Shaping a minibinder against a plasmid maintenance system killer protein

A phenylalanine sits in a loop of this target, among arginines, lysines and a patch of valines and leucine. The target is the plasmid maintenance system killer protein of Posidoniimonas corsicana, or possibly one domain of it, and the binder is a 93-residue miniprotein.

Target sequence: MEVRHVDSDLEDAERNPEYRGALDRKRLRDFRKVMNVLRQVSNETELLRFRSLNYERLKGKRKHEHSVRTNKQWRLIFEIEKRGGPNNNVLVIKGIEDYH

Starting binder: GFKVTHEVKEKNTDKVLFKATVTYKDGKVKVEVTEGEMSEEVKKQLEEKGEDVREDLDEWDPDLLVVMELLEILRPIGVARVDILGREEENLN

Backbone model:
């Protein structure tokens, strides 16, 4: 899917081979691997095929937000921007947060 | 162990570049190309990941792990799509 970053640290993390930000080395590797999968899928419903990604919609006031696991402790938060057709949606990357 | 059959396509054309089977058994990854061509360098890189697969299987299912590792290796070559065609979980001892 097309991706747009809102968080500048995560954009730098994905794009810059010399990244030196908030993500440690392991979380950076996990994040980049997850981003490669997100960029490959045609739409968000394909994420359901990978049970270990734990794709979910958040609840309550965050019901416009979606998540996938980047590891056992952390999840990637994104929104979906609809652009007319199921394969034209854009993933808007918001941030990484603890599962707690 | 596991055996994952996958297909790699050129992203926007659905043109199949190759099909292969990734087998993980006894801490080793073996790659068998069944259609098209995978460069020897890509095959070698994928088979070298066998040492890390054991730890990654605690985190990721085998299908996703194969997709993740292939996309990482293939990224410098261009935009590719990896589709899982099948998975077998068997006593590969």
């Amino acid at each position: 899917m097309e991706v747009r970053h809102v968080d500048s640290d995560l954009e730098d993390a994905e794009r810059n081979p010399e990244y030196r930000g908030a993500l440690d080395r392991k979380r950076l590797r996990d994040f980049r691997k997850v981003m490669n999968v997100l960029r490959q899928v045609s739409n968000e419903t394909e994420l359901l095929r990978f049970r270990s990604l734990n794709y979910e919609r958040l609840k309550g006031k965050r019901k416009h937000e979606h998540s996938v696991r980047t590891n056992k402790q952390w999840r990637l938060i994104f929104e979906i921007e609809k652009r007319g057709g199921p394969n034209n949606n854009v993933l808007v990357i918001k941030g990484i947060e603890d599962y707690h | 162990g596991f055996k994952v059959t996958h297909e790699v396509k050129e992203k926007n054309t659905d043109k199949v570049l190759f099909k292969a089977t990734v087998t993980y058994k006894d801490g080793k990854v073996k790659v068998e190309v069944t259609e098209g061509e995978m460069s020897e360098e890509v095959k070698k890189q994928l088979e070298e990941k066998g040492e890390d697969v054991r730890e990654d299987l605690d985190e990721w299912d085998p299908d996703l792990l194969v997709v993740m590792e292939l996309l990482e290796i293939l990224r410098p070559i261009g935009v590719a799509r990896v589709d899982i065609l099948g998975r077998e979980e068997e006593n590969l001892n």

All structures and outcomes here are computational predictions from a structural model, plausible but not verified by measurement. Every substitution is in the binder, and each candidate is compared with the parent, the best design so far.

What does R87N do, replacing a strand arginine that has no steady contact with the target? The candidate ranks far worse. N87 makes no steady contact either, but the binder's R81 loses its salt bridge to target E46, and other contacts shift. The cause is unclear, and the parent stays.

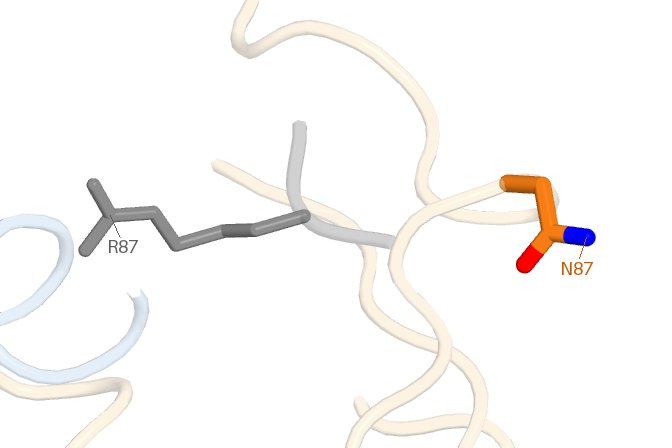
R87N, with no target residue near enough to draw; close-ups show old side chains gray, new ones orange and target residues blue. Dashes in these pictures mark polar contacts in a single prediction; the text goes by what most predictions agree on, which may be fewer bonds.

How about K11F/M68L? The loop residue K11 hydrogen-bonds to the backbone of target R39, and M68, in the binder's second helix, rests against target K33, V34 and V37. By the model, this candidate is far less likely to bind, and it finds no reliable placement. Phenylalanine cannot donate lysine's hydrogen bond and leucine reshapes a contact, so either could be responsible.

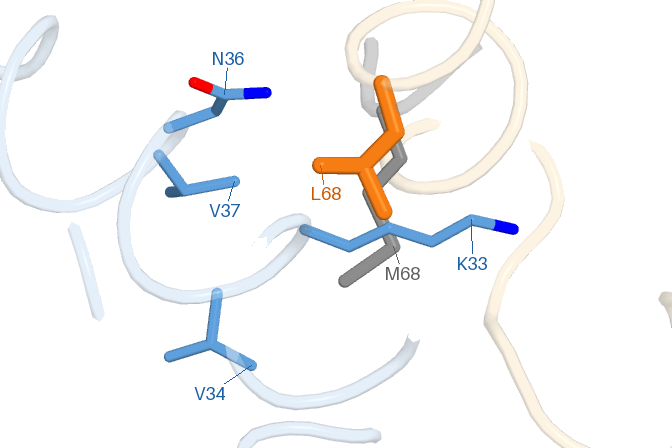
M68L beside target K33, V34, N36 and V37.

What follows from W60S, in a loop where the tryptophan lies against target S52 and T70? Predicted binding weakens greatly, and the complex has no dependable arrangement. Serine probably covers too little of the surface that the broad ring occupied.

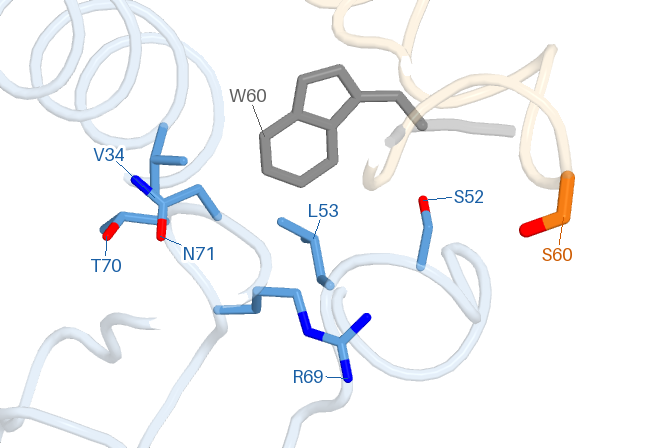
W60S with target V34, S52, L53, R69, T70 and N71.

Suppose two charges are reversed with E59R/R75E? E59, in the first helix, touches target N71 and K72 and hydrogen-bonds to the latter's backbone, while R75, in the second, grazes target N36. Affinity is expected to fall sharply, with the binder's position left uncertain. An arginine near target K72 may be repelled, though the two reversals cannot be judged separately.

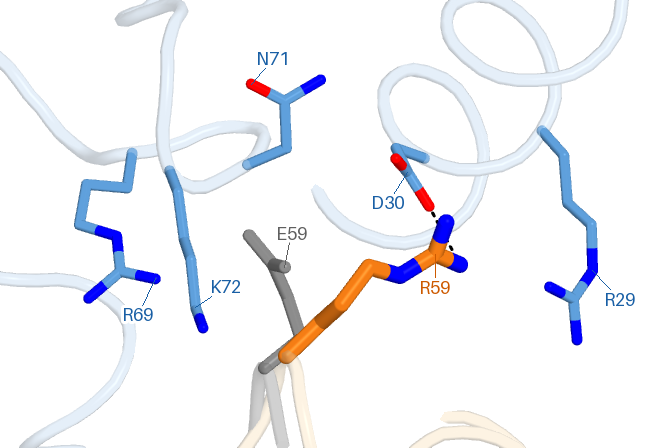
E59R among target R29, D30, R69, N71 and K72.

What happens with V67A, where the second helix presses a valine against target F50? It ranks worse. Alanine makes no steady contact, presumably being too short to reach the ring, and the binder's I84 meeting F50 does not make up the difference.

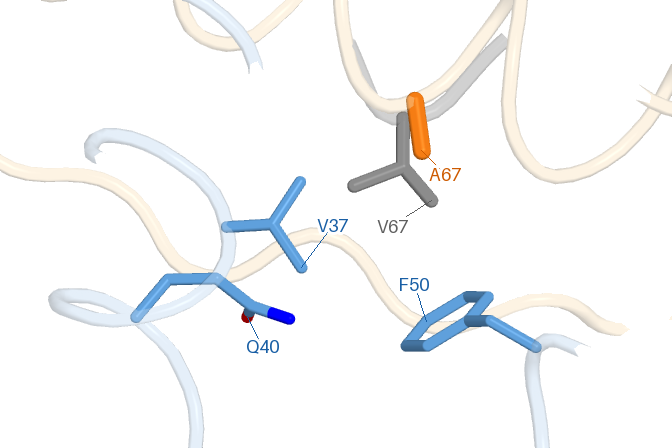
V67A near target V37, Q40 and F50.

And D56S, at a first-helix aspartate that only brushes target K33? The model finds it far less likely to bind and cannot place it with confidence. So light a contact hardly explains this, although negative charge may matter near the target's basic residues.

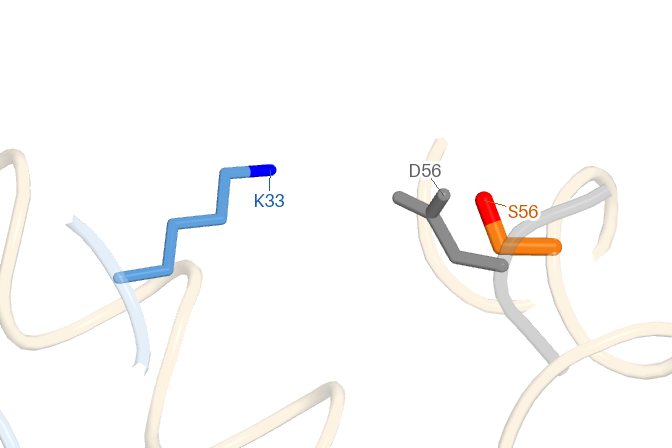
D56S next to target K33.

Where does D61E lead? This loop aspartate nestles against target S52, hydrogen-bonding through both side chain and backbone. The candidate ranks about the same, and the parent stays. Glutamate still hydrogen-bonds to S52 and also reaches target F50 and the R51 backbone, so either acid seems able to serve.

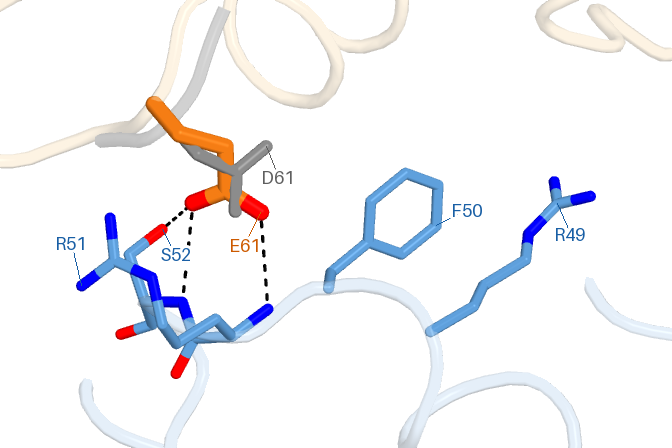
D61E alongside target R49, F50, R51 and S52.

What of M68L alone, at the methionine lying on target K33, V34 and V37? It is predicted to weaken binding severely, leaving no trustworthy pose. This substitution is therefore enough to account for the K11F/M68L result, and K11F remains unjudged. Branched leucine probably cannot follow the surface as flexible methionine does.

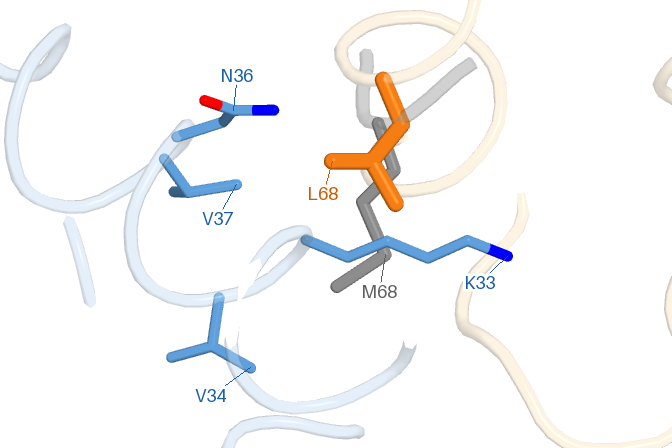
M68L on its own, with target K33, V34, N36 and V37.

How does V53I/A80P fare? V53, in the first helix, has no steady target contact, and the loop residue A80 only skims target Q40. The pair is expected to enhance affinity, and the candidate becomes the parent. Neither new residue touches the target steadily, but the binder's D52 gains a salt bridge with target R29 while its R81 loses the one with target E46. Fuller internal packing or a stiffer loop might help, though neither substitution can be credited alone.

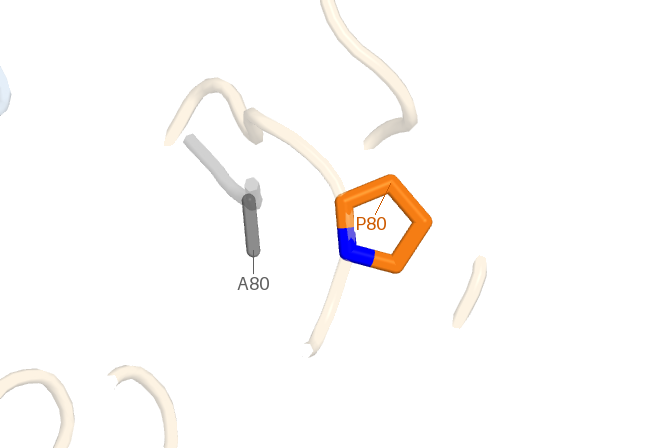
A80P, with the earlier binder overlaid and no target residue near enough to draw.

What comes of D26N, in a loop with no steady target contact? By the model, the candidate is more likely to bind, and it becomes the parent. N26 is likewise out of contact, so the interface offers no explanation.

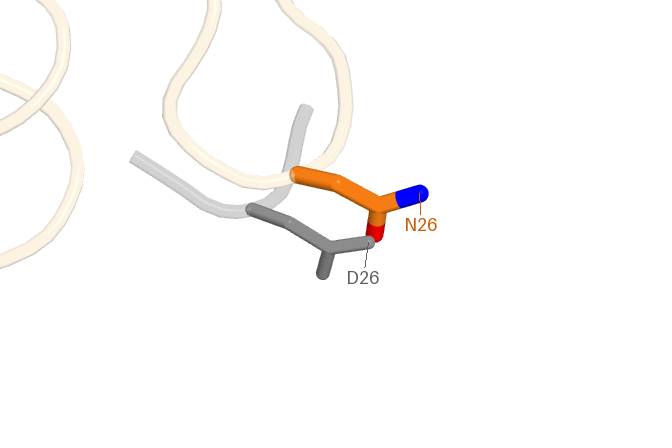
D26N, with no target residue within drawing range.

Now what about L64Y/G86F? L64, in the second helix, sits among target V37, F50 and L53, and the strand residue G86 lightly touches target R49. This candidate ranks worse. Both new residues keep those neighbors, but the binder's W60 parts from target V34, and its M68 from V34 and V37. Tyrosine may crowd the patch, although G86F could contribute.

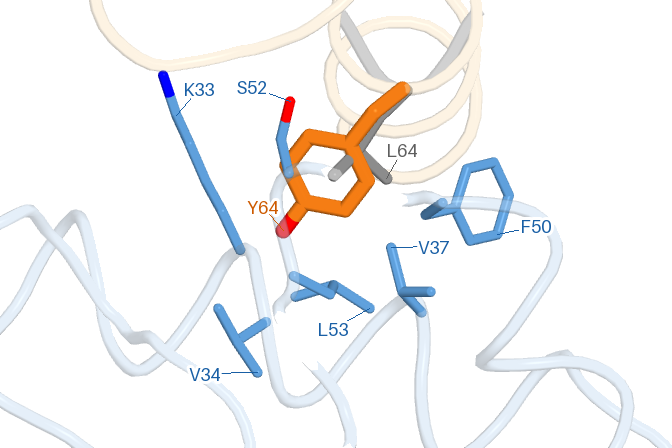
L64Y amid target K33, V34, V37, F50, S52 and L53.

What if L64V replaces that same leucine, with its contacts to target V37, F50 and L53? A large drop in affinity is expected. Valine reaches only F50, and the binder's neighboring D61 and D63 lose polar contacts. Leucine's length seems necessary to span the patch.

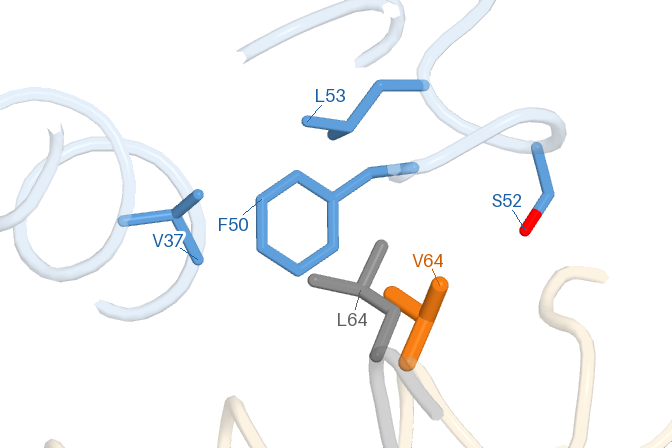
L64V facing target V37, F50, S52 and L53.

How does V67E play out, at the valine against target F50? It ranks far worse. Glutamate still touches the ring, but the binder's D63 loses its salt bridge with target R49. A charge probably suits this aromatic surface poorly; taken with V67A, the result suggests that both reach and nonpolar character count.

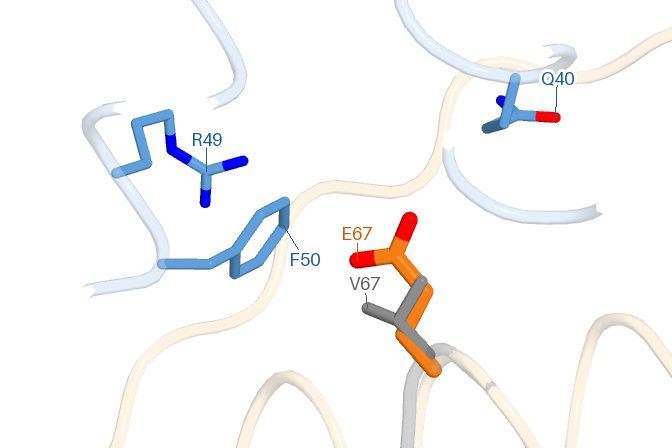
V67E by target Q40, R49 and F50.

What does the model make of L71F, where a second-helix leucine meets target N36, V37 and Q40? It predicts much weaker binding. Phenylalanine keeps N36 and Q40 but loses V37, perhaps because a rigid ring cannot settle as closely against the target's helix.

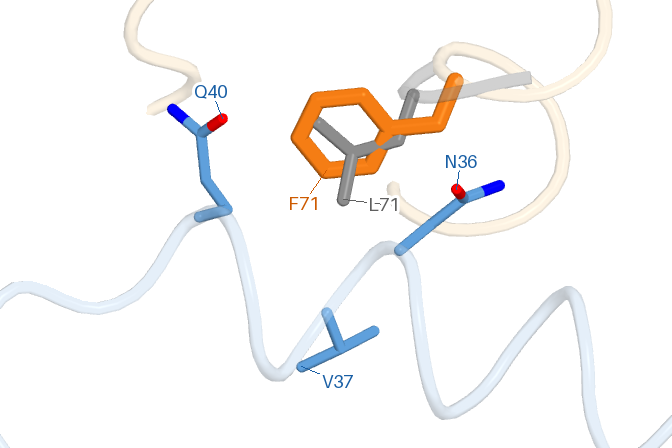
L71F with target N36, V37 and Q40.

What about neutralizing two acids with D52N/D63N? D52, in the first helix, forms a salt bridge with target R29; D63, in the second, forms one with target R49 and touches F50. The model judges the candidate far less likely to bind. N52 has no steady contact, N63 only grazes its neighbors, and the binder's E55 also lets go of R29. The lost charge pairing is the likely cause, with each substitution's share unknown.

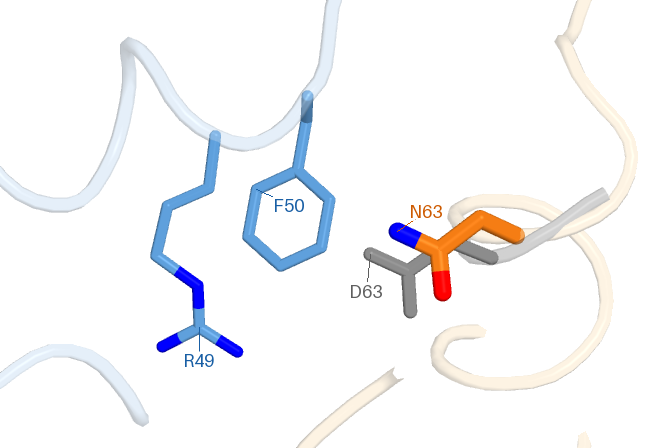
D63N beside target R49 and F50.

And how does L64E/I84G turn out? L64 contacts target V37, F50 and L53, while the strand residue I84 makes a backbone hydrogen bond to target R49. Binding is predicted to weaken greatly. E64 keeps F50 but trades V37 and L53 for hydrogen bonds to target R51 and S52, and G84 has no steady contact. An uncovered nonpolar patch, a strand loosened by glycine, or both may be responsible.

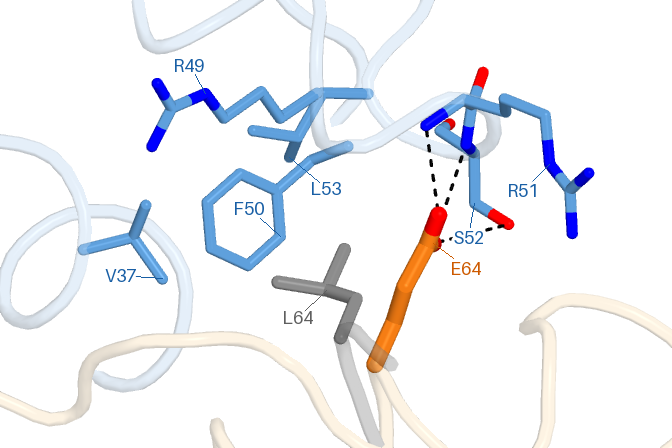
L64E with target V37, R49, F50, R51, S52 and L53.

The best design overall carries D26N/V53I/A80P. It ranks far better than the starting binder and has a confidently predicted interface, although none of these residues steadily touches the target.

Final binder: GFKVTHEVKEKNTDKVLFKATVTYKNGKVKVEVTEGEMSEEVKKQLEEKGEDIREDLDEWDPDLLVVMELLEILRPIGVPRVDILGREEENLN

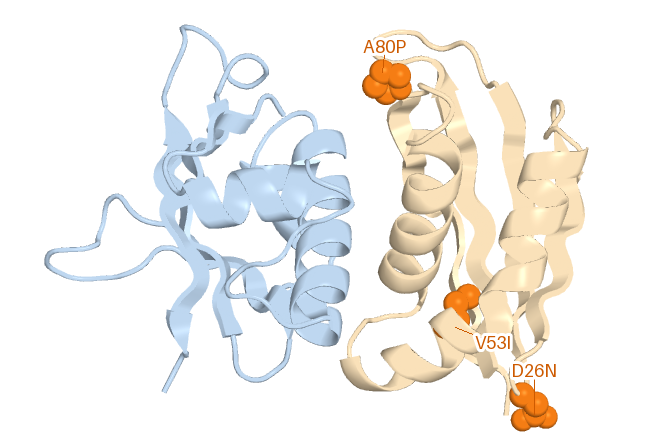
The final complex, target pale blue and binder pale orange, with side chains that differ from the start as orange spheres.

So what does this target want? The predictions favor a closely fitted nonpolar face over target V34, V37, F50 and L53, made from the binder's large aromatic W60, flexible M68, leucines at 64 and 71, and valine at 67. Around that face they favor acids: binder D52, E55, D56, D63 and E69 pair with target R29, K33 and R49, and either aspartate or glutamate at binder position 61 hydrogen-bonds to target S52. The backbones of binder V82 and I84 add hydrogen bonds to target Q40 and R49.

The predictions disfavor shrinking the central side chains, adding charge or rings among the leucines and valine, swapping the methionine for leucine, and stripping acids from the rim. Binder positions outside the interface also deserve care, since substitutions there move predicted binding in both directions.